Designing a nanobody against a DUF6471 domain-containing protein

The target is a DUF6471 domain-containing protein from Alteromonadaceae.

Target sequence: MDPQESINNRIALEPYKLAVKRYIRAMMMLKGVKYEDLSDALASRGIVIKAGNLRSKINKGMIATDLFIALIEILDVQQTAMVDILKLLDQSSENS

Starting nanobody, numbered sequentially along the chain: EVQLVESGGGLVQAGGSLRLSCVASGITVSDNLLAWYRQPPGNERDWVATIRGETINYADSVKGRFTVSRDNAKNTLYLQMNSLEPEDTATYYCWDLFYDIWGQGTLVTVSS

In silico complex, binder last:
């Protein structure tokens, strides 16, 4: 891969990472859910991720699709999540 | 296009009450994720409360004293602040997640 293409991709994907990060953190605030609570809920489903590691994944906005679906289900926002994230993405692109 | 305008701040005695307003234009408050933040003098902005739909969450420091509500006909978000303490002294801001837009703020001063 061309090194410049890799740099360009990271720049182009930043708004997507920010939208995912901001959305999950906003839903955690809205629902009163801490990282420890998410970690516990994942563990009850057989998915073992420490709260600190989970916080890091969310703060980077680089969550694997399967983990993302699990988090959306735990937060009980599956009906609105994609619409809200895409709306966030549209607004973020205007500000950059 | 999108604007948030806070009002209702002022000077109040400890133990008193105030109601802040955040009038929105360009968005519908009932369909958005809105929050109250505050910035004490010389400090960073602190989260106070968040509302989306029927779900409201509060910071521990204000639970039981502050209540968020909205008037959809006036497209306005309210923050009812009761049992005010000097530590509540701050500029209070309204914020919208989807547009990442802040209002200008309204100053609340609580005297002992």
């Amino acid at each position: 891969m061309d090194p410049q293409e890799s740099i360009n991709n990271r720049i182009a994907l930043e708004p997507y990472k920010l939208a995912v990060k901001r959305y999950i953190r906003a839903m955690m605030m809205l629902k009163g859910v801490k990282y420890e609570d998410l970690s516990d809920a994942l563990a009850s489903r057989g998915i073992v991720i420490k709260a600190g590691n989970l916080r890091s994944k969310i703060n980077k906005g680089m969550i694997a699709t399967d983990l993302f679906i699990a988090l959306i289900e735990i937060l009980d926002v599956q009906q609105t999540a994609m619409v809200d994230i895409l709306k966030l993405l549209d607004q973020s692109s205007e500000n950059s | 296009e999108v604007q948030l305008v806070e009002s209702g701040g002022g000077l109040v005695q400890a133990g008193g009450s105030l109601r802040l307003s955040c009038v929105a234009s360009g968005i519908t408050v009932s369909d958005n994720l809105l929050a109250w933040y505050r910035q004490p003098p010389g400090n960073e902005r602190d989260w106070v409360a968040t509302i989306r739909g029927e779900t409201i969450n509060y910071a521990d420091s204000v639970k039981g004293r502050f209540t968020v509500s909205r008037d959809n006909a006036k497209n306005t978000l309210y923050l009812q602040m009761n049992s005010l303490e000097p530590e509540d002294t701050a500029t209070y801001y309204c914020w919208d997640l989807f547009y990442d837009i802040w209002g200008q703020g309204t100053l609340v001063t609580v005297s002992s």

Every structure and every statement about binding here comes from computation, not from experiment.

1. What does N32D + F98V + Y99L do to the starting nanobody? Asn32 lies in its CDR1, and Phe98 and Tyr99 in CDR3; none has known partners, since the model cannot place this design reliably on the target. The variant ranks lower. Its position is also uncertain, so no contacts explain the result.

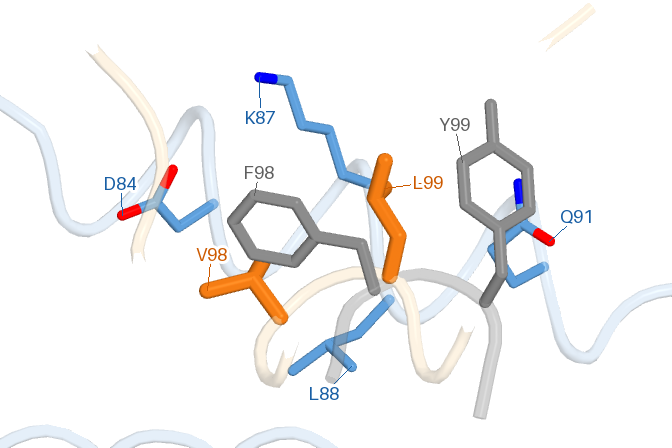
F98V and Y99L near target Asp84, Lys87, Leu88 and Gln91, with old side chains in gray, new ones in orange and target residues in blue. Throughout, dashed lines are the polar contacts of just the one model drawn; the discussion ignores those that don't recur across predictions.

2. How about one mutation in each CDR, N32D + R52H + D100Y? Again, the original residues have no dependable contacts. Predicted affinity stays about the same, and the binding mode remains unresolved. We keep the starting design.

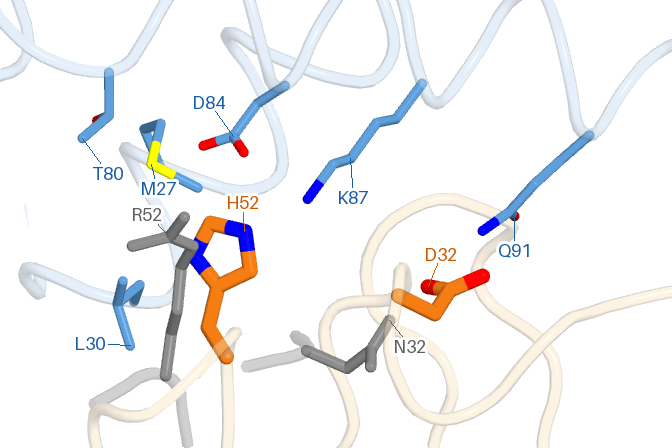
R52H and N32D with target Met27, Leu30, Asp84 and Lys87.

3. What happens with L97Q, which puts a polar amide in place of a CDR3 leucine whose partners are unknown? The modelled interaction gets stronger, and this becomes the best design so far. The nanobody now settles into a defined position, with Gln97 grazing target Arg22, Ala26 and Leu88. Such light contacts do not by themselves explain the gain.

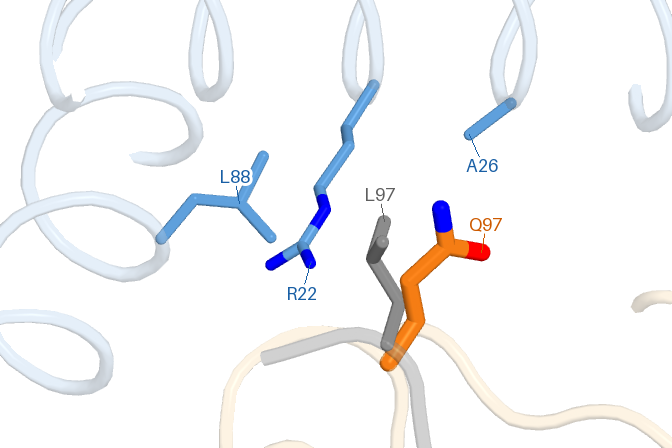
L97Q with target Arg22, Ala26 and Leu88.

4. Next door, the nanobody's Phe98 rests against target Asp84, Lys87 and Leu88, so what follows from F98S? The result is a large predicted loss, and the complex is no longer well defined. Serine is probably too small and polar to cover the target's leucine and the carbon stem of its lysine as a phenyl ring does.

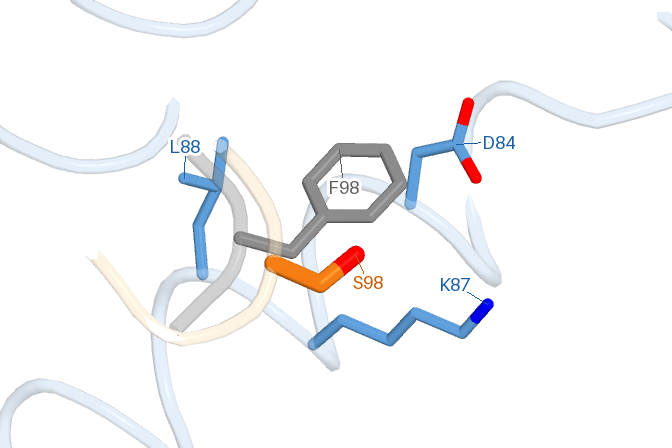
F98S laid onto the earlier design's pose, with target Asp84, Lys87 and Leu88.

5. How does L33Y + T55S + I56R fare? In CDR1, Leu33 lies against target Met27; in CDR2, Thr55 leans on target Leu30 and Ile56 just brushes it. Predicted affinity decreases sharply, leaving no reliable placement. Added bulk, a lost methyl group or a new charge could each disturb this nonpolar patch, and we cannot separate them.

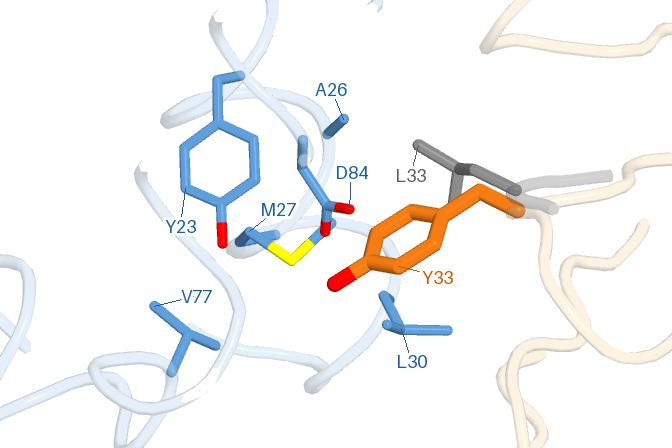
L33Y laid onto the earlier design's pose, with target Tyr23, Ala26, Met27 and Leu30.

6. What about L33I + I51V + T55A in the same region? Leu33 meets target Met27, Thr55 meets target Leu30, and CDR2's Ile51 only skims that leucine. This variant ranks far lower, with no trustworthy pose. All three replacements are nonpolar, which suggests that shape and size matter here too, though no single mutation can be blamed.

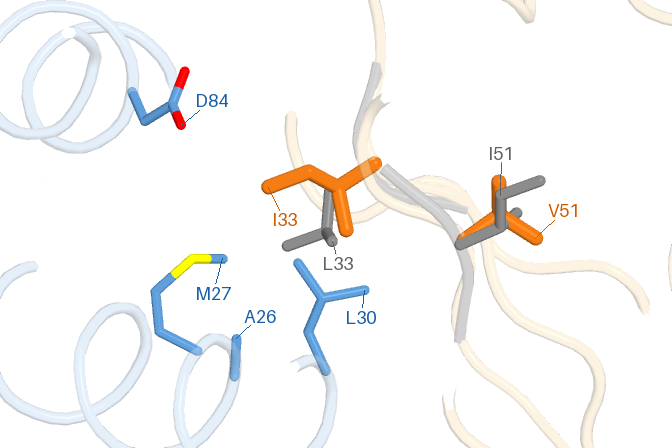
L33I and I51V laid onto the earlier design's pose, with target Ala26, Met27, Leu30 and Asp84.

7. Where does N57S + D100G take us? Asn57 in CDR2 hydrogen-bonds to the backbone of target Met29 and touches target Leu30, while Asp100 in CDR3 has no consistent partner. The pair is expected to reduce affinity greatly, and the docking becomes uncertain. Serine may be too short to make the hydrogen bond, or glycine may loosen CDR3.

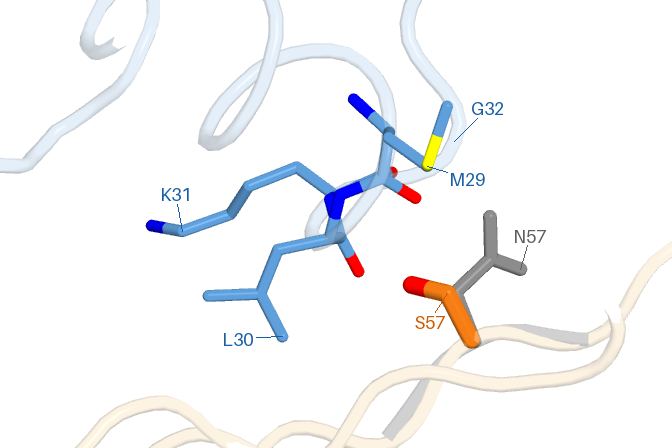
N57S laid onto the earlier design's pose, with target Met29, Leu30, Lys31 and Gly32.

8. What if F98K places a long, positive side chain where the ring meets target Asp84, Lys87 and Leu88? The modelled interaction gets much weaker, and the nanobody has no settled position. Lysine could in principle pair with the target's aspartate, but it would also approach the target's lysine, and it offers no broad nonpolar face.

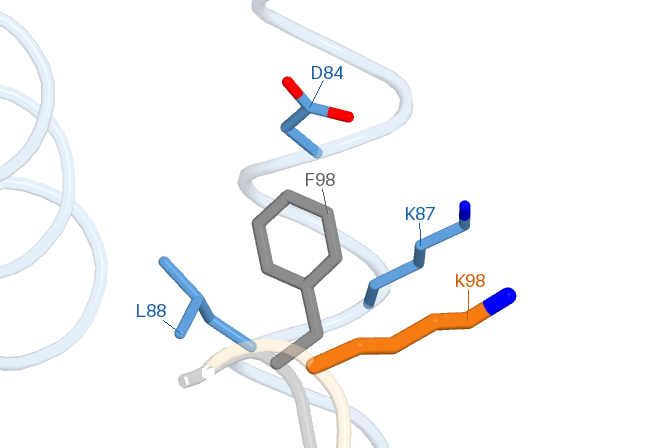
F98K laid onto the earlier design's pose, with target Asp84, Lys87 and Leu88.

9. Arg52 in CDR2 lies on target Leu30 and forms a salt bridge with target Asp84, close to the like charge of target Lys87; what does R52Y do? It brings a large predicted loss, with no dependable complex to inspect. Tyrosine gives up the ion pair and changes the shape, and in this particular sequence nothing appears to compensate.

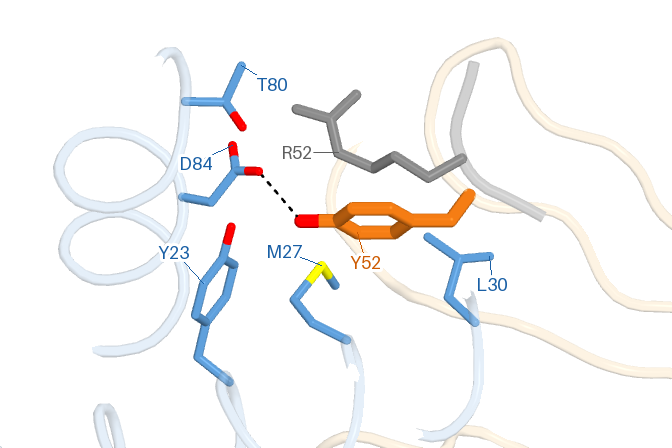
R52Y with target Tyr23, Met27, Leu30 and Asp84.

10. How does the nanobody respond to N32D + T50K + Y99H? Its Asn32 lightly touches target Lys87, Thr50 in CDR2 contacts target Leu30, and Tyr99 lies against target Gln91. Predicted affinity falls steeply, and the binding mode is lost. A charged lysine beside the target's leucine is a plausible cause, but the other mutations may contribute.

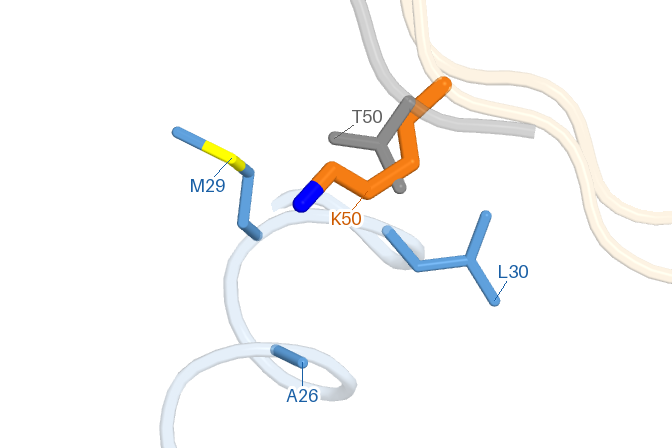
T50K with target Ala26, Met29 and Leu30.

11. And a negative charge, F98D, in place of the ring that contacts target Asp84, Lys87 and Leu88? The variant ranks far lower and cannot be placed with confidence. Aspartate might attract the target's lysine, yet it would face another aspartate and leave the leucine uncovered. Serine, lysine and aspartate all lack the large nonpolar surface that this position seems to need.

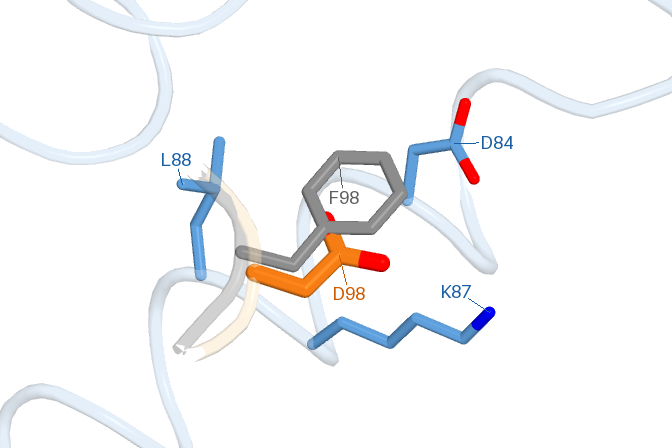
F98D laid onto the earlier design's pose, with target Asp84, Lys87 and Leu88.

12. What comes of T50V, which swaps a hydroxyl for a methyl group on a residue touching target Leu30? Predicted affinity increases, and T50V joins L97Q in the best design so far. Val50 contacts target Met29 as well as Leu30. It keeps threonine's branched shape while becoming wholly nonpolar, which likely suits these two greasy side chains.

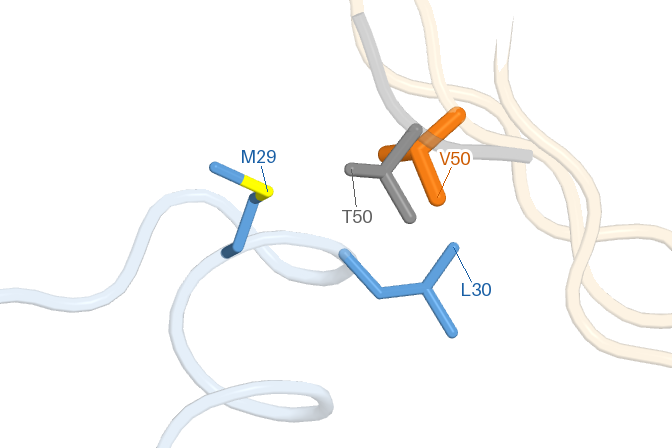
T50V with target Met29 and Leu30.

13. Thr55 now touches target Leu30 and Lys31, so how does T55L compare? The modelled interaction gets weaker. Leu55 keeps the contact with target Leu30 but loses Lys31, although elsewhere Leu33 gains a contact with target Ala26 and the Phe98 backbone a hydrogen bond to target Arg22. Threonine's compact, partly polar side chain may fit better beside the lysine.

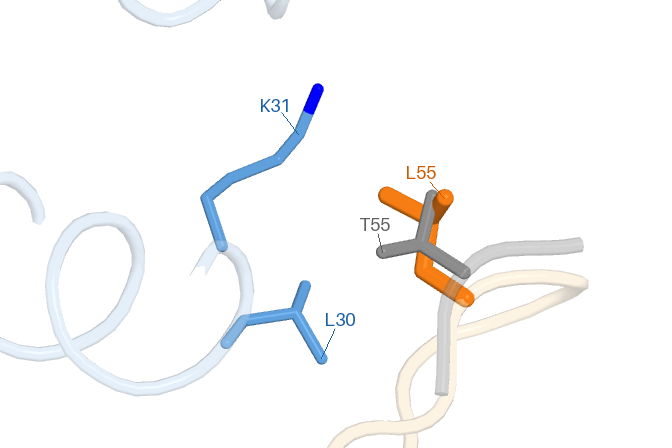
T55L with target Leu30 and Lys31.

14. What is the effect of R52K, which keeps the positive charge of the arginine that lies on target Leu30 and pairs with target Asp84? It is expected to reduce affinity severely, and no clear pose remains. Charge alone is apparently insufficient. Lysine lacks arginine's reach and flat end group, which may help it pack and hydrogen-bond at once.

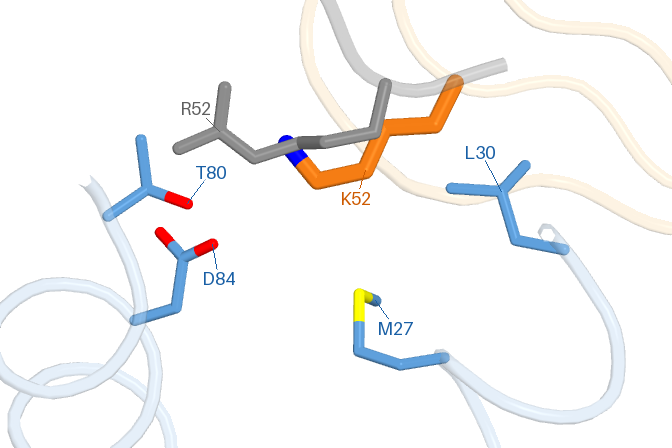
R52K with target Met27, Leu30, Thr80 and Asp84.

15. What do we get from L33A + F98Y? Leu33 contacts target Met27, and Phe98 covers target Asp84, Lys87 and Leu88. We get a large predicted loss and an unresolved complex. Alanine may leave a gap, or tyrosine's hydroxyl may fit poorly; with both changed together, we cannot judge tyrosine on its own.

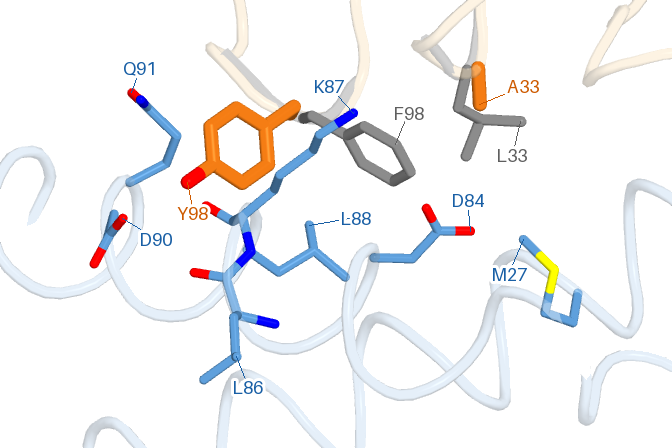
F98Y and L33A laid onto the earlier design's pose, with target Met27, Asp84, Lys87 and Leu88.

16. Taken alone, what does L33E do at the position that contacts target Met27? Predicted affinity drops a long way, and the model no longer finds a convincing placement. A carboxylate is probably costly to bury in these nonpolar surroundings. Every variant that replaces Leu33 has ranked far lower, but only this one isolates the position.

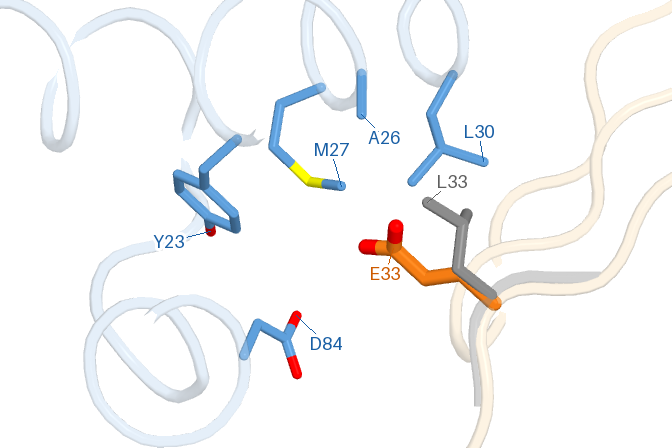
L33E laid onto the earlier design's pose, with target Tyr23, Ala26, Met27, Leu30 and Asp84.

17. How does I51L + E54D + Q97F turn out? Ile51 skims target Leu30, Glu54 in CDR2 has no lasting partner, and Gln97 now hydrogen-bonds through its backbone to target Arg22. There is a predicted gain, and all three mutations enter the best design so far. Phe97 keeps that bond and packs against target Arg22, Ala26 and Leu88, while Leu51 and Asp54 engage the target no more than their predecessors. Elsewhere, Leu33 leaves target Met27, the Asp31 backbone loses a hydrogen bond to target Lys87, and Arg52 is no longer near that lysine's charge. The ring's new packing is the likeliest reason for the gain, though it is not tested alone.

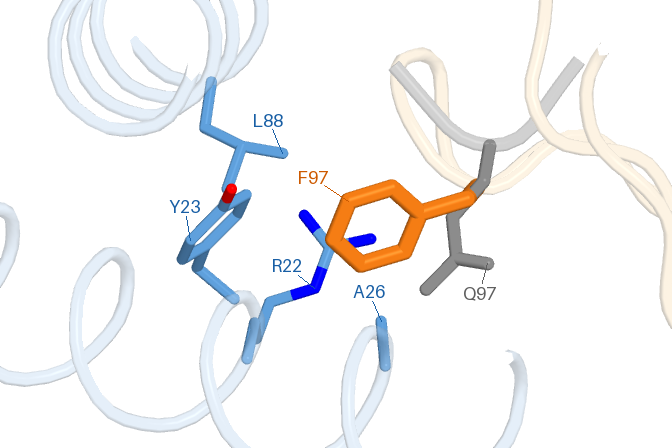
Q97F with target Arg22, Tyr23, Ala26 and Leu88.

18. In this background, what does R52Y + F98M do? Arg52 still lies on target Leu30 and pairs with target Asp84, and Phe98 contacts target Asp84, Lys87 and Leu88. The variant ranks lower. Tyr52 keeps the leucine contact and replaces the salt bridge with a hydrogen bond, while Met98 reaches target Lys87 and Leu88 but not Asp84. A flexible methionine may cover this patch less well than a ring, though either mutation could be responsible.

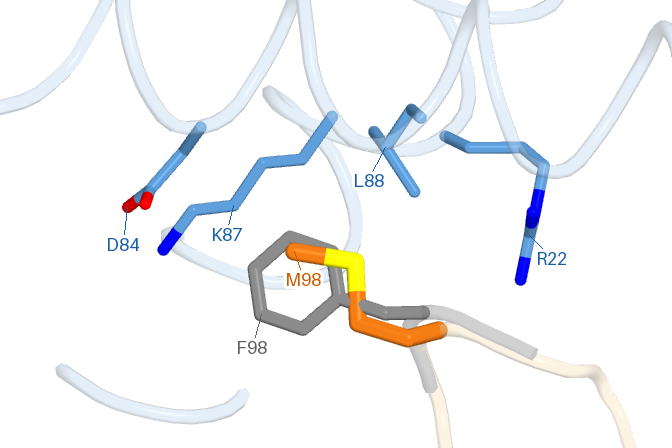
F98M with target Arg22, Asp84, Lys87 and Leu88.

19. What about R52Y + D100N, which changes the same arginine on target Leu30 and Asp84, along with an aspartate that now grazes target Arg22? The modelled interaction gets stronger, and both mutations are kept. Tyr52 packs against target Met27, Leu30 and Asp84 and hydrogen-bonds to that aspartate. Asn100 still only grazes target Arg22, and the Asp31 backbone regains its bond to target Lys87. Broader packing may outweigh the lost salt bridge, but R52Y alone gave a large predicted loss in variant 9, so its value seems to depend on the surrounding mutations, possibly including D100N.

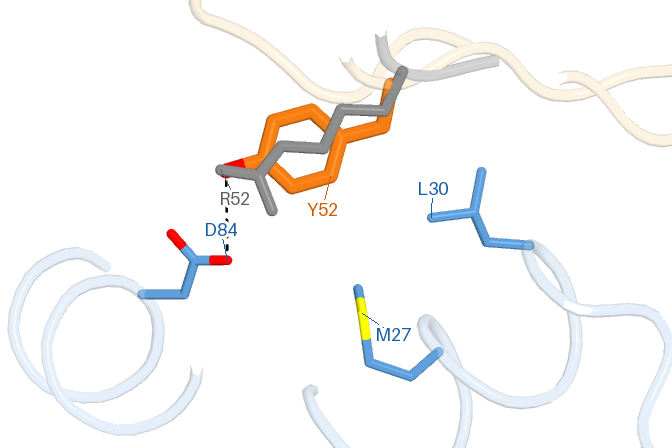
R52Y with target Met27, Leu30 and Asp84.

Variant 19 is the best design overall, differing from the start by T50V + I51L + R52Y + E54D + L97F + D100N. It ranks far higher than the starting nanobody, and its predicted interface carries moderate confidence.

Final sequence: EVQLVESGGGLVQAGGSLRLSCVASGITVSDNLLAWYRQPPGNERDWVAVLYGDTINYADSVKGRFTVSRDNAKNTLYLQMNSLEPEDTATYYCWDFFYNIWGQGTLVTVSS

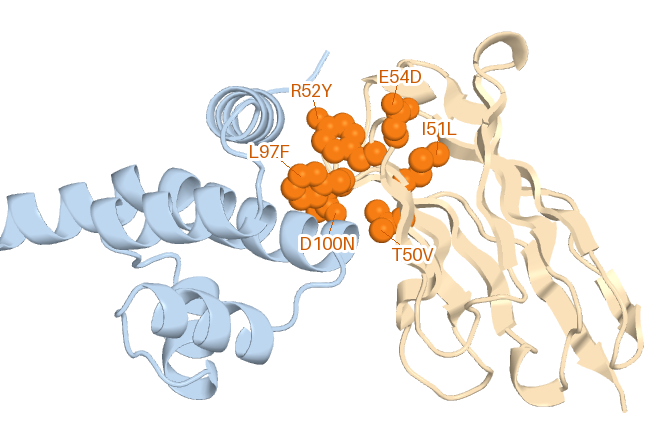
The whole final complex, with the target in pale blue, the nanobody in pale orange and the side chains that differ from the start as orange spheres.

So what does this target want from a binder? The predictions favor nonpolar coverage of two mainly helical patches, supported by a few hydrogen bonds. Around target Met27, Met29 and Leu30, they favor a small hydrophobic Val50 next to framework Trp47, a compact Thr55, and Asn57, whose amide can reach the backbone of target Met29. Position 52 seems to need a flat group that both packs on target Leu30 and bonds to target Asp84: arginine serves, and so does tyrosine in the final context.

On the second patch, the predictions favor aromatic rings in CDR3. Phe97 lies on target Arg22, Ala26 and Leu88, Phe98 on target Asp84, Lys87 and Leu88, and Tyr99 on target Gln91. Backbone hydrogen bonds from Phe97 to target Arg22 and from Asp31 to target Lys87 complete the interface.

The predictions argue against small polar or charged residues at nanobody position 98, glutamate at 33, lysine at 52 and leucine at 55. They also favor keeping Leu33, even though its contact with the target comes and goes.